# Interface mutations in a nanobody designed against MutS2

The target is the endonuclease MutS2 from Hyphomicrobiales, possibly a single domain of it.

Target sequence: MRTALRRGSRSVDASIDLHGMRQAEAHAALIGFLHRSRAAGHAVVLVVTGKGGGGGDPYAERGVLRRSVPHWLQLPELRPLVVGFEEAAHHHGGGGALYIRLRRR

Starting nanobody (VHH): QVQLQESGGGLVQAGGSLRLSCTTSGRTLGSYLLSWFRQAPGEEREFVGAIRSRVDITYYADSVKGRFTISRDNAKNTFYLQMNSLKTEDTAVYYCAAAKNVYNIKAPEDWDYWGQGTQVTVSS

Co-folded model of the target and the binder:
């Protein structure tokens, strides 16, 4: 199935790394990043959240951002910007990142 | 401070292969988005591809998809551009670059740190 190859070679217009941030900081950074990306006319962006559970920063270990970002994307302040999102590299052993498709302005 | 150093450039015949290396300082490989750009004489710098090594996600310009591959070696703080099936139009100075966050991946001005460049010349 060529779907995994398309996902593995997906074009990305911008990228932000939130891993290691506390929730409040990551939330603010995500909001700013998505508004800036939509203003720039971007179609797809990559947000790194971290895999969680890996034996580093205690806050990152519980996968807080990995769980929180999808939730935040569905709330009223961000939902108008987002067409959809999906975890990167489910088939490729990845995780800890999301591809986000942005709504056209 | 992020420091980047390219190596591995040279002269190669069309159809050939070459691997470029970019050695990075400190924890740059895991903390930054890393990319390759190239610049032919009289042209602007052109995005070639990028890697987010923390999650092993790579992205490529359409002009090089299927021919170029980016990989990394965390132990050596180095990432690579493997260039296969080289064409004369691939002749350029190749630069590696880094940024923590990039708001337009193809725009050279969005990248914070740059290497000095390495020349790749593809002869027919």
């Amino acid at each position: 199935m060529r779907t995994a190859l398309r996902r593995g070679s997906r074009s990305v217009d911008a990228s932000i790394d939130l891993h290691g941030m506390r929730q409040a900081e990551a939330h603010a950074a995500l909001i700013g990043f998505l508004h800036r990306s939509r203003a720039a006319g971007h179609a797809v962006v990559l947000v790194v959240t971290g895999k969680g559970g890996g034996g580093g920063d205690p806050y990152a270990e519980r996968g807080v951002l990995r769980r929180s970002v999808p939730h935040w994307l569905q709330l009223p302040e961000l939902r108008p910007l987002v067409v959809g999102f999906e975890e990167a590299a489910h088939h490729h052993g990845g995780g800890g990142a999301l591809y986000i498709r942005l709504r056209r302005r | 401070q992020v420091q980047l150093q390219e190596s591995g450039g040279g002269l190669v015949q069309a159809g050939g292969s070459l691997r470029l290396s970019c050695t990075t300082s400190g924890r740059t490989l895991g903390s930054y988005l890393l990319s390759w750009f190239r610049q032919a004489p009289g042209e602007e710098r052109e995005f070639v591809g990028a890697i987010r090594s923390r999650v092993d996600i790579t992205y490529y310009a359409d002009s090089v998809k299927g021919r170029f591959t980016i990989s990394r070696d965390n132990a050596k703080n180095t990432f690579y551009l493997q260039m296969n099936s080289l064409k004369t139009e691939d002749t350029a100075v190749y630069y590696c670059a880094a940024a923590k966050n990039v708001y337009n991946i193809k725009a050279p001005e969005d990248w914070d740190y740059w290497g000095q460049g390495t020349q790749v010349t593809v002869s027919s």

The target site spans strand residues Ala14 to Asp17, Leu46, Val48, Ala97 and Tyr99, helix residues Phe33 and Arg36, and nearby loops, including Gly8 to Asp13. Numbering is sequential along each chain and follows no antibody scheme.

All structures and effects on binding are computed rather than measured. Each variant is built on and compared with the running best, initially the starting nanobody, and only improvements are carried forward.

## Arg52Ser/Arg54Ser

Serines replace two CDR2 arginines that form salt bridges with target Asp17. Arg52 also contacts target Ser15 and Val48, and Arg54 contacts His19. As a result of these mutations, much predicted affinity is lost. No reliable pose emerges. Losing both charges beside Asp17 may contribute, but this variant cannot separate the two.

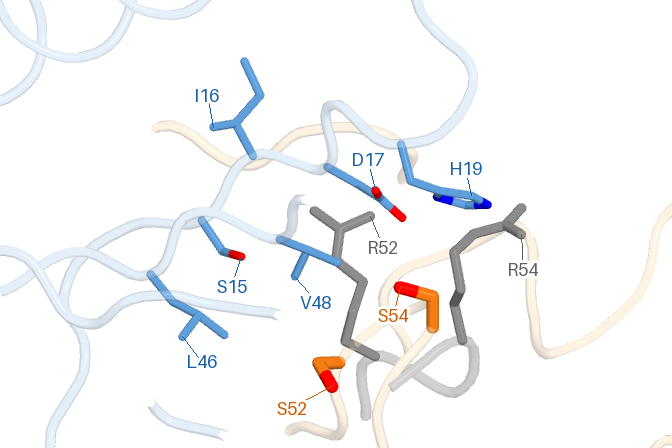
Arg52Ser/Arg54Ser near target Ser15, Asp17 and His19, with old side chains gray, new ones orange and target residues blue. Dashes in these pictures mark polar contacts in a single prediction; the description keeps to bonds found in a majority of the models.

## Val102Phe/Tyr103Asn

In CDR3, Val102 pairs its backbone with that of target Ser15, while Tyr103 lies against target Phe33 and Arg36. Changing them to phenylalanine and asparagine makes for a far worse predicted binder. The complex cannot be placed with confidence, so lost aromatic packing at 103 and crowding at 102 are only possibilities.

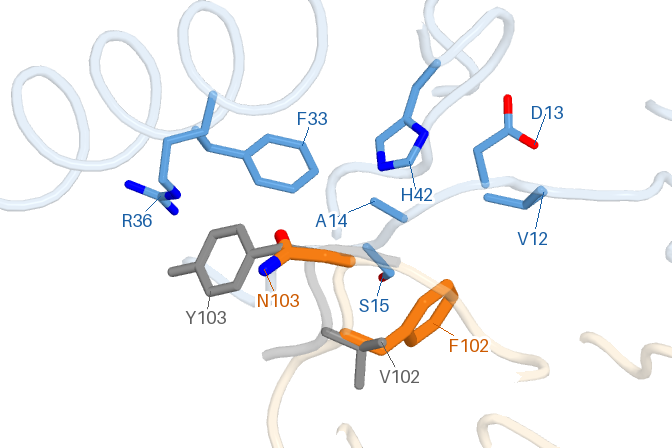
Val102Phe/Tyr103Asn near target Ser15, Phe33 and Arg36.

## Tyr103Phe/Asn104Ser

Tyr103, whose backbone hydrogen-bonds to target His42, loses its hydroxyl, and Asn104, which rests on that histidine, is shortened. Bearing these substitutions, the nanobody is predicted to bind less strongly. Phe103 keeps the tyrosine's contacts, whereas Ser104 only grazes target Asp13, Ala14 and His42. Looser packing at 104 is a plausible cause, although the hydroxyl may also matter.

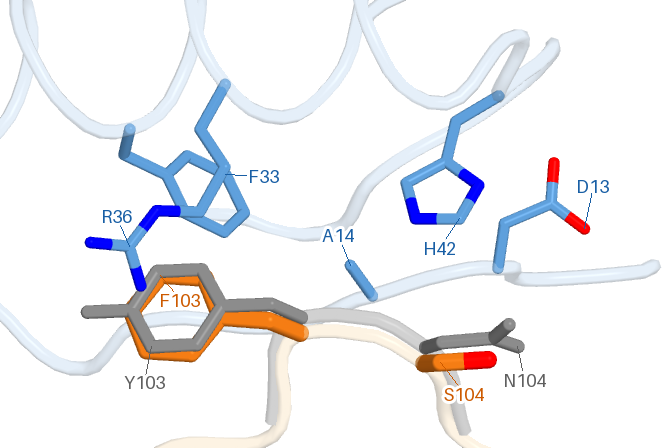
Tyr103Phe/Asn104Ser near target Phe33, Arg36 and His42.

## Arg52Asn/Ile105Gln

Asparagine replaces Arg52, which bonds to target Ser15 and Asp17, and glutamine replaces CDR3 Ile105, which meets target Asp13 through packing and a backbone hydrogen bond. As a result, modelled affinity is lost. Gln105 keeps those contacts and adds a hydrogen bond to the target Val12 backbone, but Asn52 scarcely reaches the target. This suggests that the gain fails to offset the contacts lost at 52.

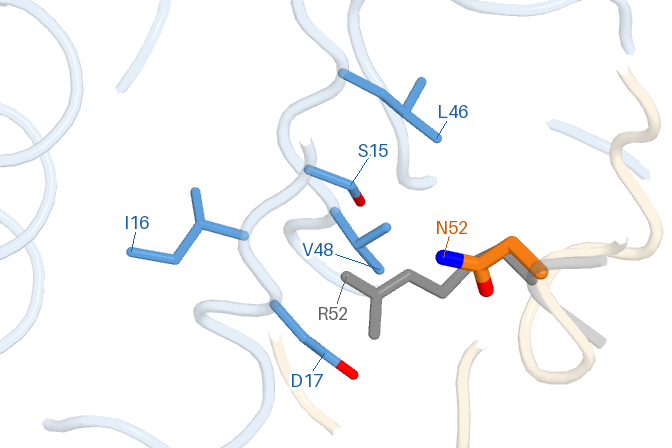
Arg52Asn near target Ser15, Asp17, Leu46 and Val48.

## Arg54Lys

Lysine preserves the charge of Arg54 but lacks the guanidinium group that engages target Asp17 and His19. The mutation makes for an essentially unchanged binder in the prediction. Lys54 retains the salt bridge and loses the His19 contacts, which therefore appear dispensable.

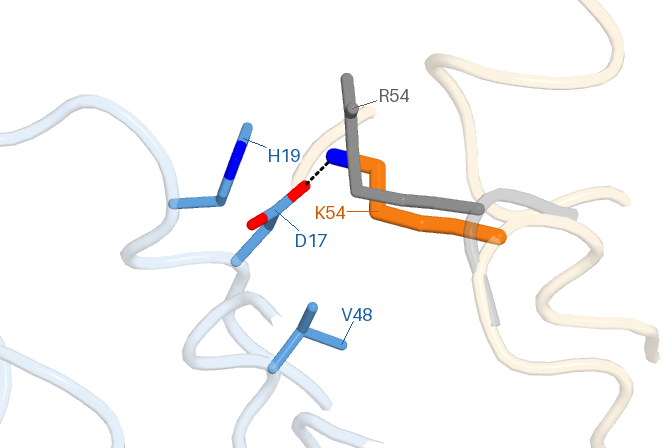
Arg54Lys near target Asp17, His19 and Val48.

## Arg54Ser

Serine removes both the charge and the reach that connect Arg54 to target Asp17 and His19. Bearing this substitution, the nanobody is expected to bind with about the same strength. Ser54 only brushes target Val48, and binder Val55 loses its packing there. The salt bridge from 54 seems unnecessary while Arg52 remains, implicating Arg52Ser, alone or in combination, in the double-serine result.

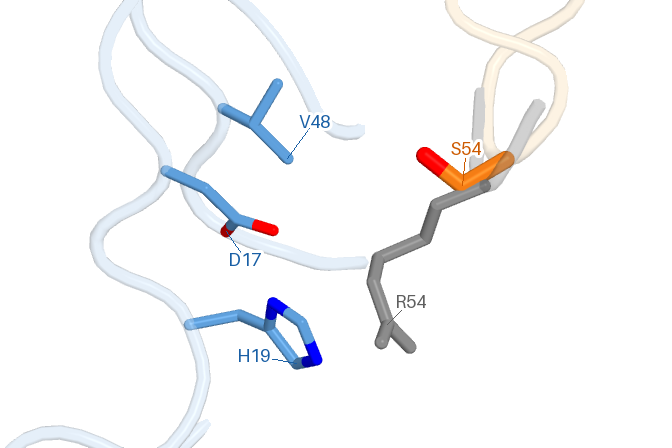
Arg54Ser near target Asp17, His19 and Val48.

## Val55Ser/Asn101Phe

CDR2 Val55 sits against target Val48, Gly96 and Ala97, while CDR3 Asn101 touches target Ile16 and hydrogen-bonds to the Asp17 backbone. With serine and phenylalanine in their places, computed affinity falls sharply. No dependable pose is obtained. Serine offers less nonpolar surface and a phenyl ring cannot replace the amide's hydrogen bond, so either change could be responsible.

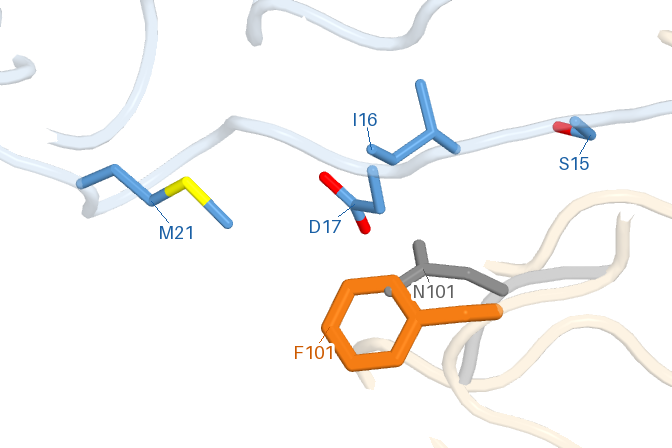
Asn101Phe, laid onto the earlier design's pose, near target Ile16, Asp17 and Met21.

## Arg52Gln/Arg54Ser

Both arginines that pair with target Asp17 become neutral, this time with glutamine at 52. The combination makes for a worse predicted binder. Gln52 lies against target Leu46 and Val48, Ser54 makes only marginal contact, and binder Val55 loses target Ala97. Since Arg54Ser alone is tolerated, the cost probably comes from giving up the remaining salt bridge. Glutamine's packing may explain why the loss is smaller than with two serines.

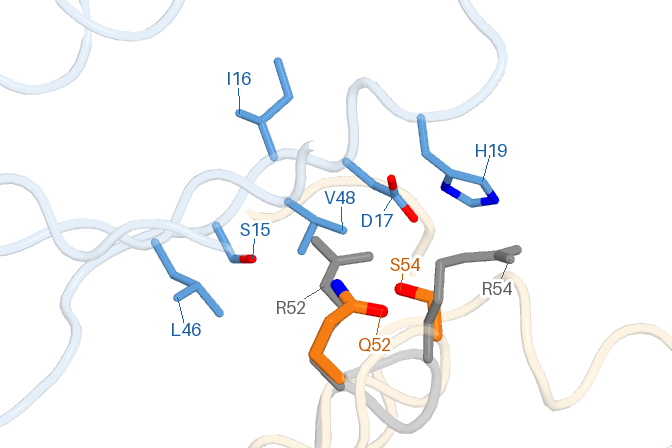
Arg52Gln/Arg54Ser near target Asp17, Leu46 and Val48.

## Arg54Ala

Alanine cuts Arg54, the partner of target Asp17 and His19, back to a methyl group. Bearing this substitution, the nanobody binds with roughly unchanged predicted strength. Ala54 makes only a glancing contact with target Lys51, supporting the view that this side chain adds little alongside Arg52.

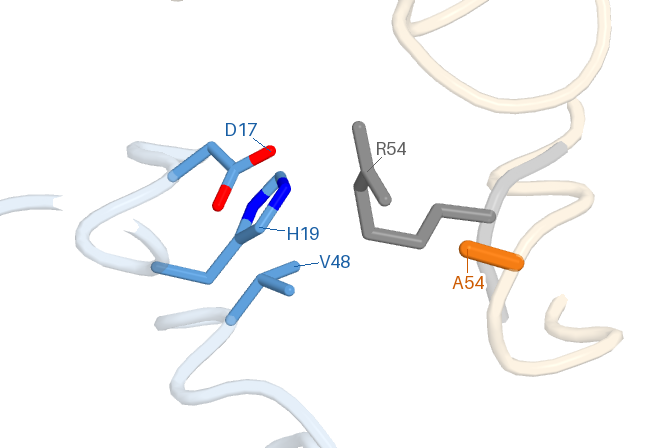
Arg54Ala near target Asp17, His19 and Val48.

## Tyr59Leu

CDR2 Tyr59, which rests on Val12 in a target loop, becomes leucine. As a result, predicted affinity is gained, and this variant becomes the running best. Leu59 rests on the same valine, so the contacts do not explain the gain. A smaller side chain may simply fit the loop more easily.

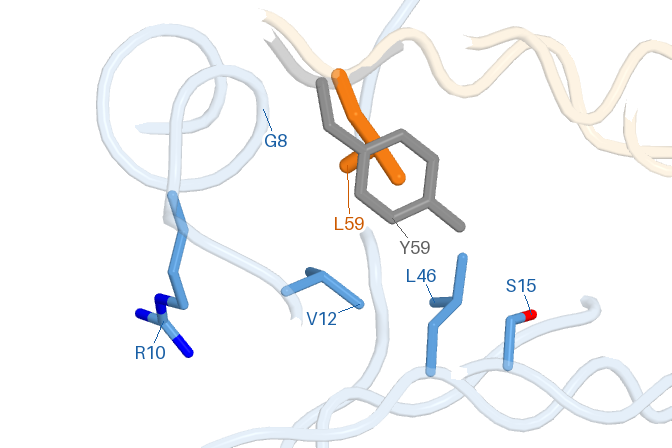
Tyr59Leu near target Arg10, Val12 and Leu46.

## Asn101Tyr/Val102Gln

Larger residues replace Asn101 and Val102, which hydrogen-bond to the target backbone at Asp17 and Ser15, respectively. The pair makes for a far worse binder in the model. The pose is uncertain, but added bulk could keep CDR3 from lying along the target strand, consistent with the earlier enlargements at these positions.

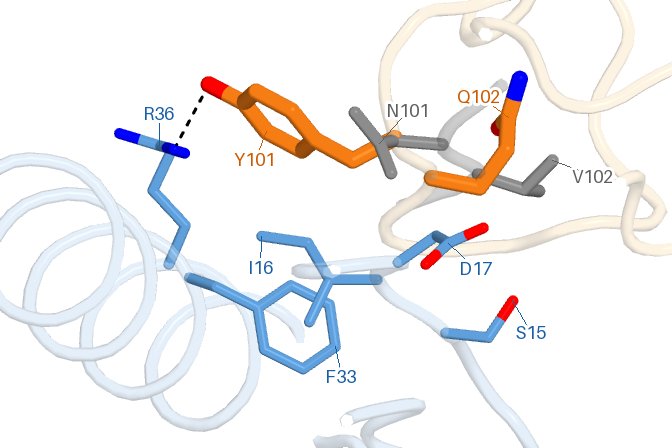
Asn101Tyr/Val102Gln near target Ser15, Ile16 and Asp17.

## Leu59Lys

Lysine puts a positive charge where Leu59 meets target Val12. Bearing it, the nanobody is predicted to bind less strongly. Lys59 gains a hydrogen bond to target Ser11 and a salt bridge with Asp13, but leaves Val12, and the pose shifts. Binder Ile57 gains target Tyr99, while Arg54 loses its packing against target His19, and Val55 against Val48 and Ala97. The new polar bonds apparently do not repay the lost packing.

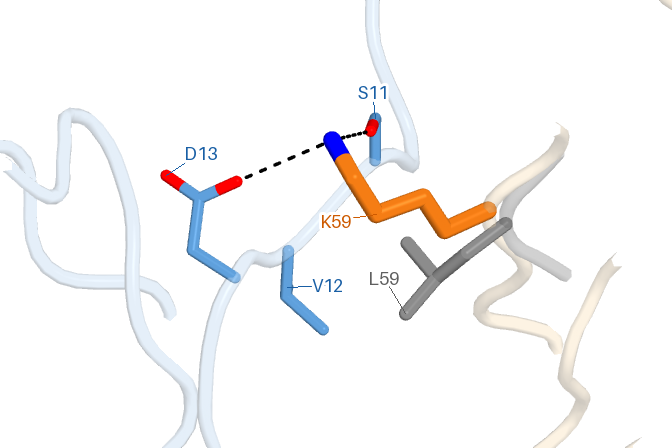
Leu59Lys near target Ser11, Val12 and Asp13, with the old binder laid onto the new pose.

## Ile57Leu/Tyr103Lys

CDR2 Ile57, which contacts target Leu46 and Ala88, becomes leucine, and Tyr103, beside target Phe33 and Arg36, becomes lysine. As a result, much predicted affinity is lost. No trustworthy pose is found. Lysine removes the ring and brings a like charge near Arg36, a plausible cause, although the altered branching at 57 may contribute.

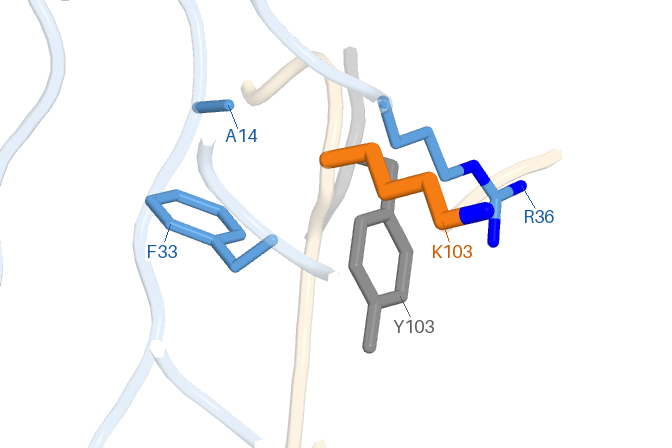
Tyr103Lys, laid onto the earlier design's pose, near target Ala14, Phe33 and Arg36.

## Arg54Ser with Leu59

Serine again replaces Arg54 beside target Asp17 and His19, now in the running best carrying Leu59. Computed affinity is neither appreciably gained nor lost. Ser54 just skims target Val48, and Arg52 presumably still satisfies Asp17.

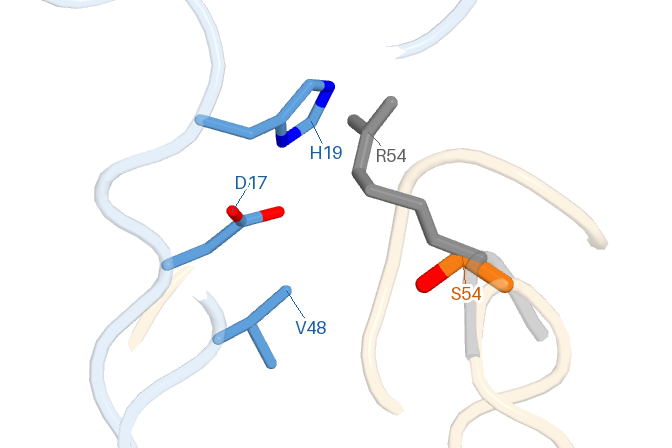
Arg54Ser beside target Asp17, His19 and Val48.

## Arg52Gln/Leu59Thr

Glutamine replaces Arg52, the partner of target Ser15, Asp17 and Val48, and threonine replaces Leu59 on target Val12. Bearing both, the nanobody is predicted to bind more strongly and becomes the running best. Thr59 stays on Val12 and hydrogen-bonds to the target backbone at Arg10 and Val12, while Gln52 lies against target Leu46 and Val48. Binder Arg54 gains packing with target Asp17 and Val48, and Ile57 with target Tyr99. Threonine's hydroxyl may anchor the loop while Arg54 supplies the charge for Asp17, but neither mutation is tested alone.

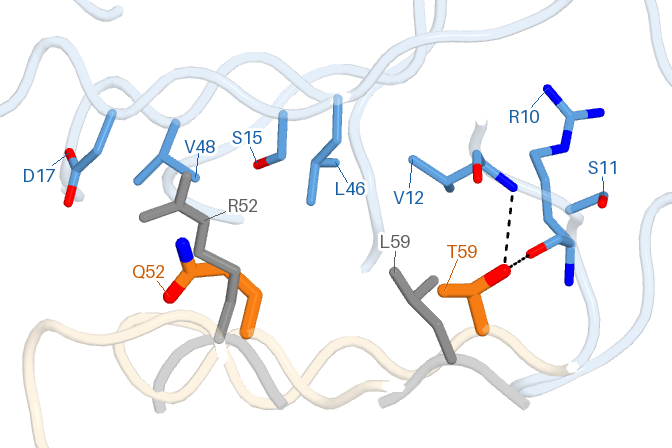
Arg52Gln/Leu59Thr near target Arg10, Val12, Leu46 and Val48.

## Thr59Leu/Ile105Tyr

Thr59, bonded to the target backbone at Arg10 and Val12, returns to leucine, and Ile105, against target Asp13, becomes tyrosine. This makes for a far worse predicted binder. Tyr105 keeps its backbone bond and spreads over target Val12 to Ser15, but Leu59 lacks the threonine's hydrogen bonds, and binder Ile57 loses target Ala88 and Tyr99. The missing bonds, the bulk at 105 or both could be responsible.

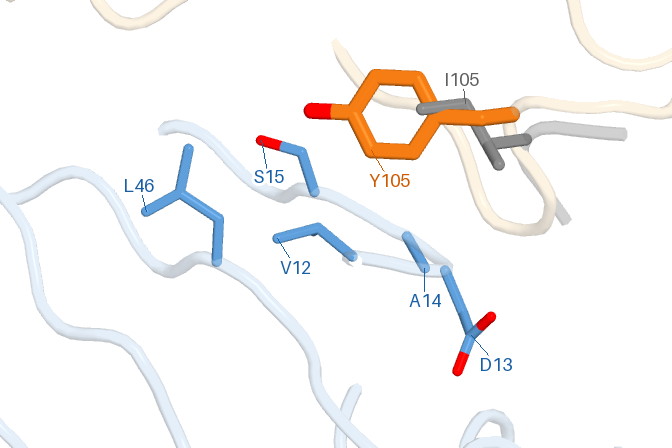
Ile105Tyr near target Val12, Asp13, Ala14 and Ser15.

## The final design and what the target favors

The best design overall differs from the start by Arg52Gln/Tyr59Thr. It is predicted to bind more strongly than the start, with a confidently modelled interface.

Final nanobody: QVQLQESGGGLVQAGGSLRLSCTTSGRTLGSYLLSWFRQAPGEEREFVGAIQSRVDITTYADSVKGRFTISRDNAKNTFYLQMNSLKTEDTAVYYCAAAKNVYNIKAPEDWDYWGQGTQVTVSS

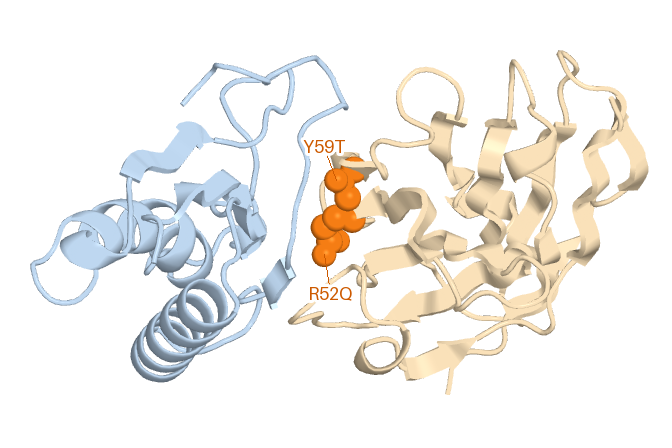
The final complex, with the target pale blue, the binder pale orange and the side chains changed by Arg52Gln/Tyr59Thr as orange spheres.

The predictions favor a CDR3 that follows the target backbone from Asp13 to Asp17 through Asn101, Val102 and Ile105, with aromatic Tyr103 against target Phe33 and Arg36, and Asn104 on target His42. Variants that add bulk at 101, 102 or 105, or remove the ring at 103, fare worse, although each carries two mutations.

In CDR2, they favor a positive charge facing target Asp17 from either 52 or 54, so neutralizing both is best avoided. With Arg54 present, glutamine at 52 can cover target Leu46 and Val48. Val55 and Ile57 supply nonpolar packing nearby, though neither is varied alone. Position 59 appears to want a compact, uncharged side chain that stays on target Val12, such as threonine, which also bonds to the loop backbone, rather than a lysine that shifts the pose.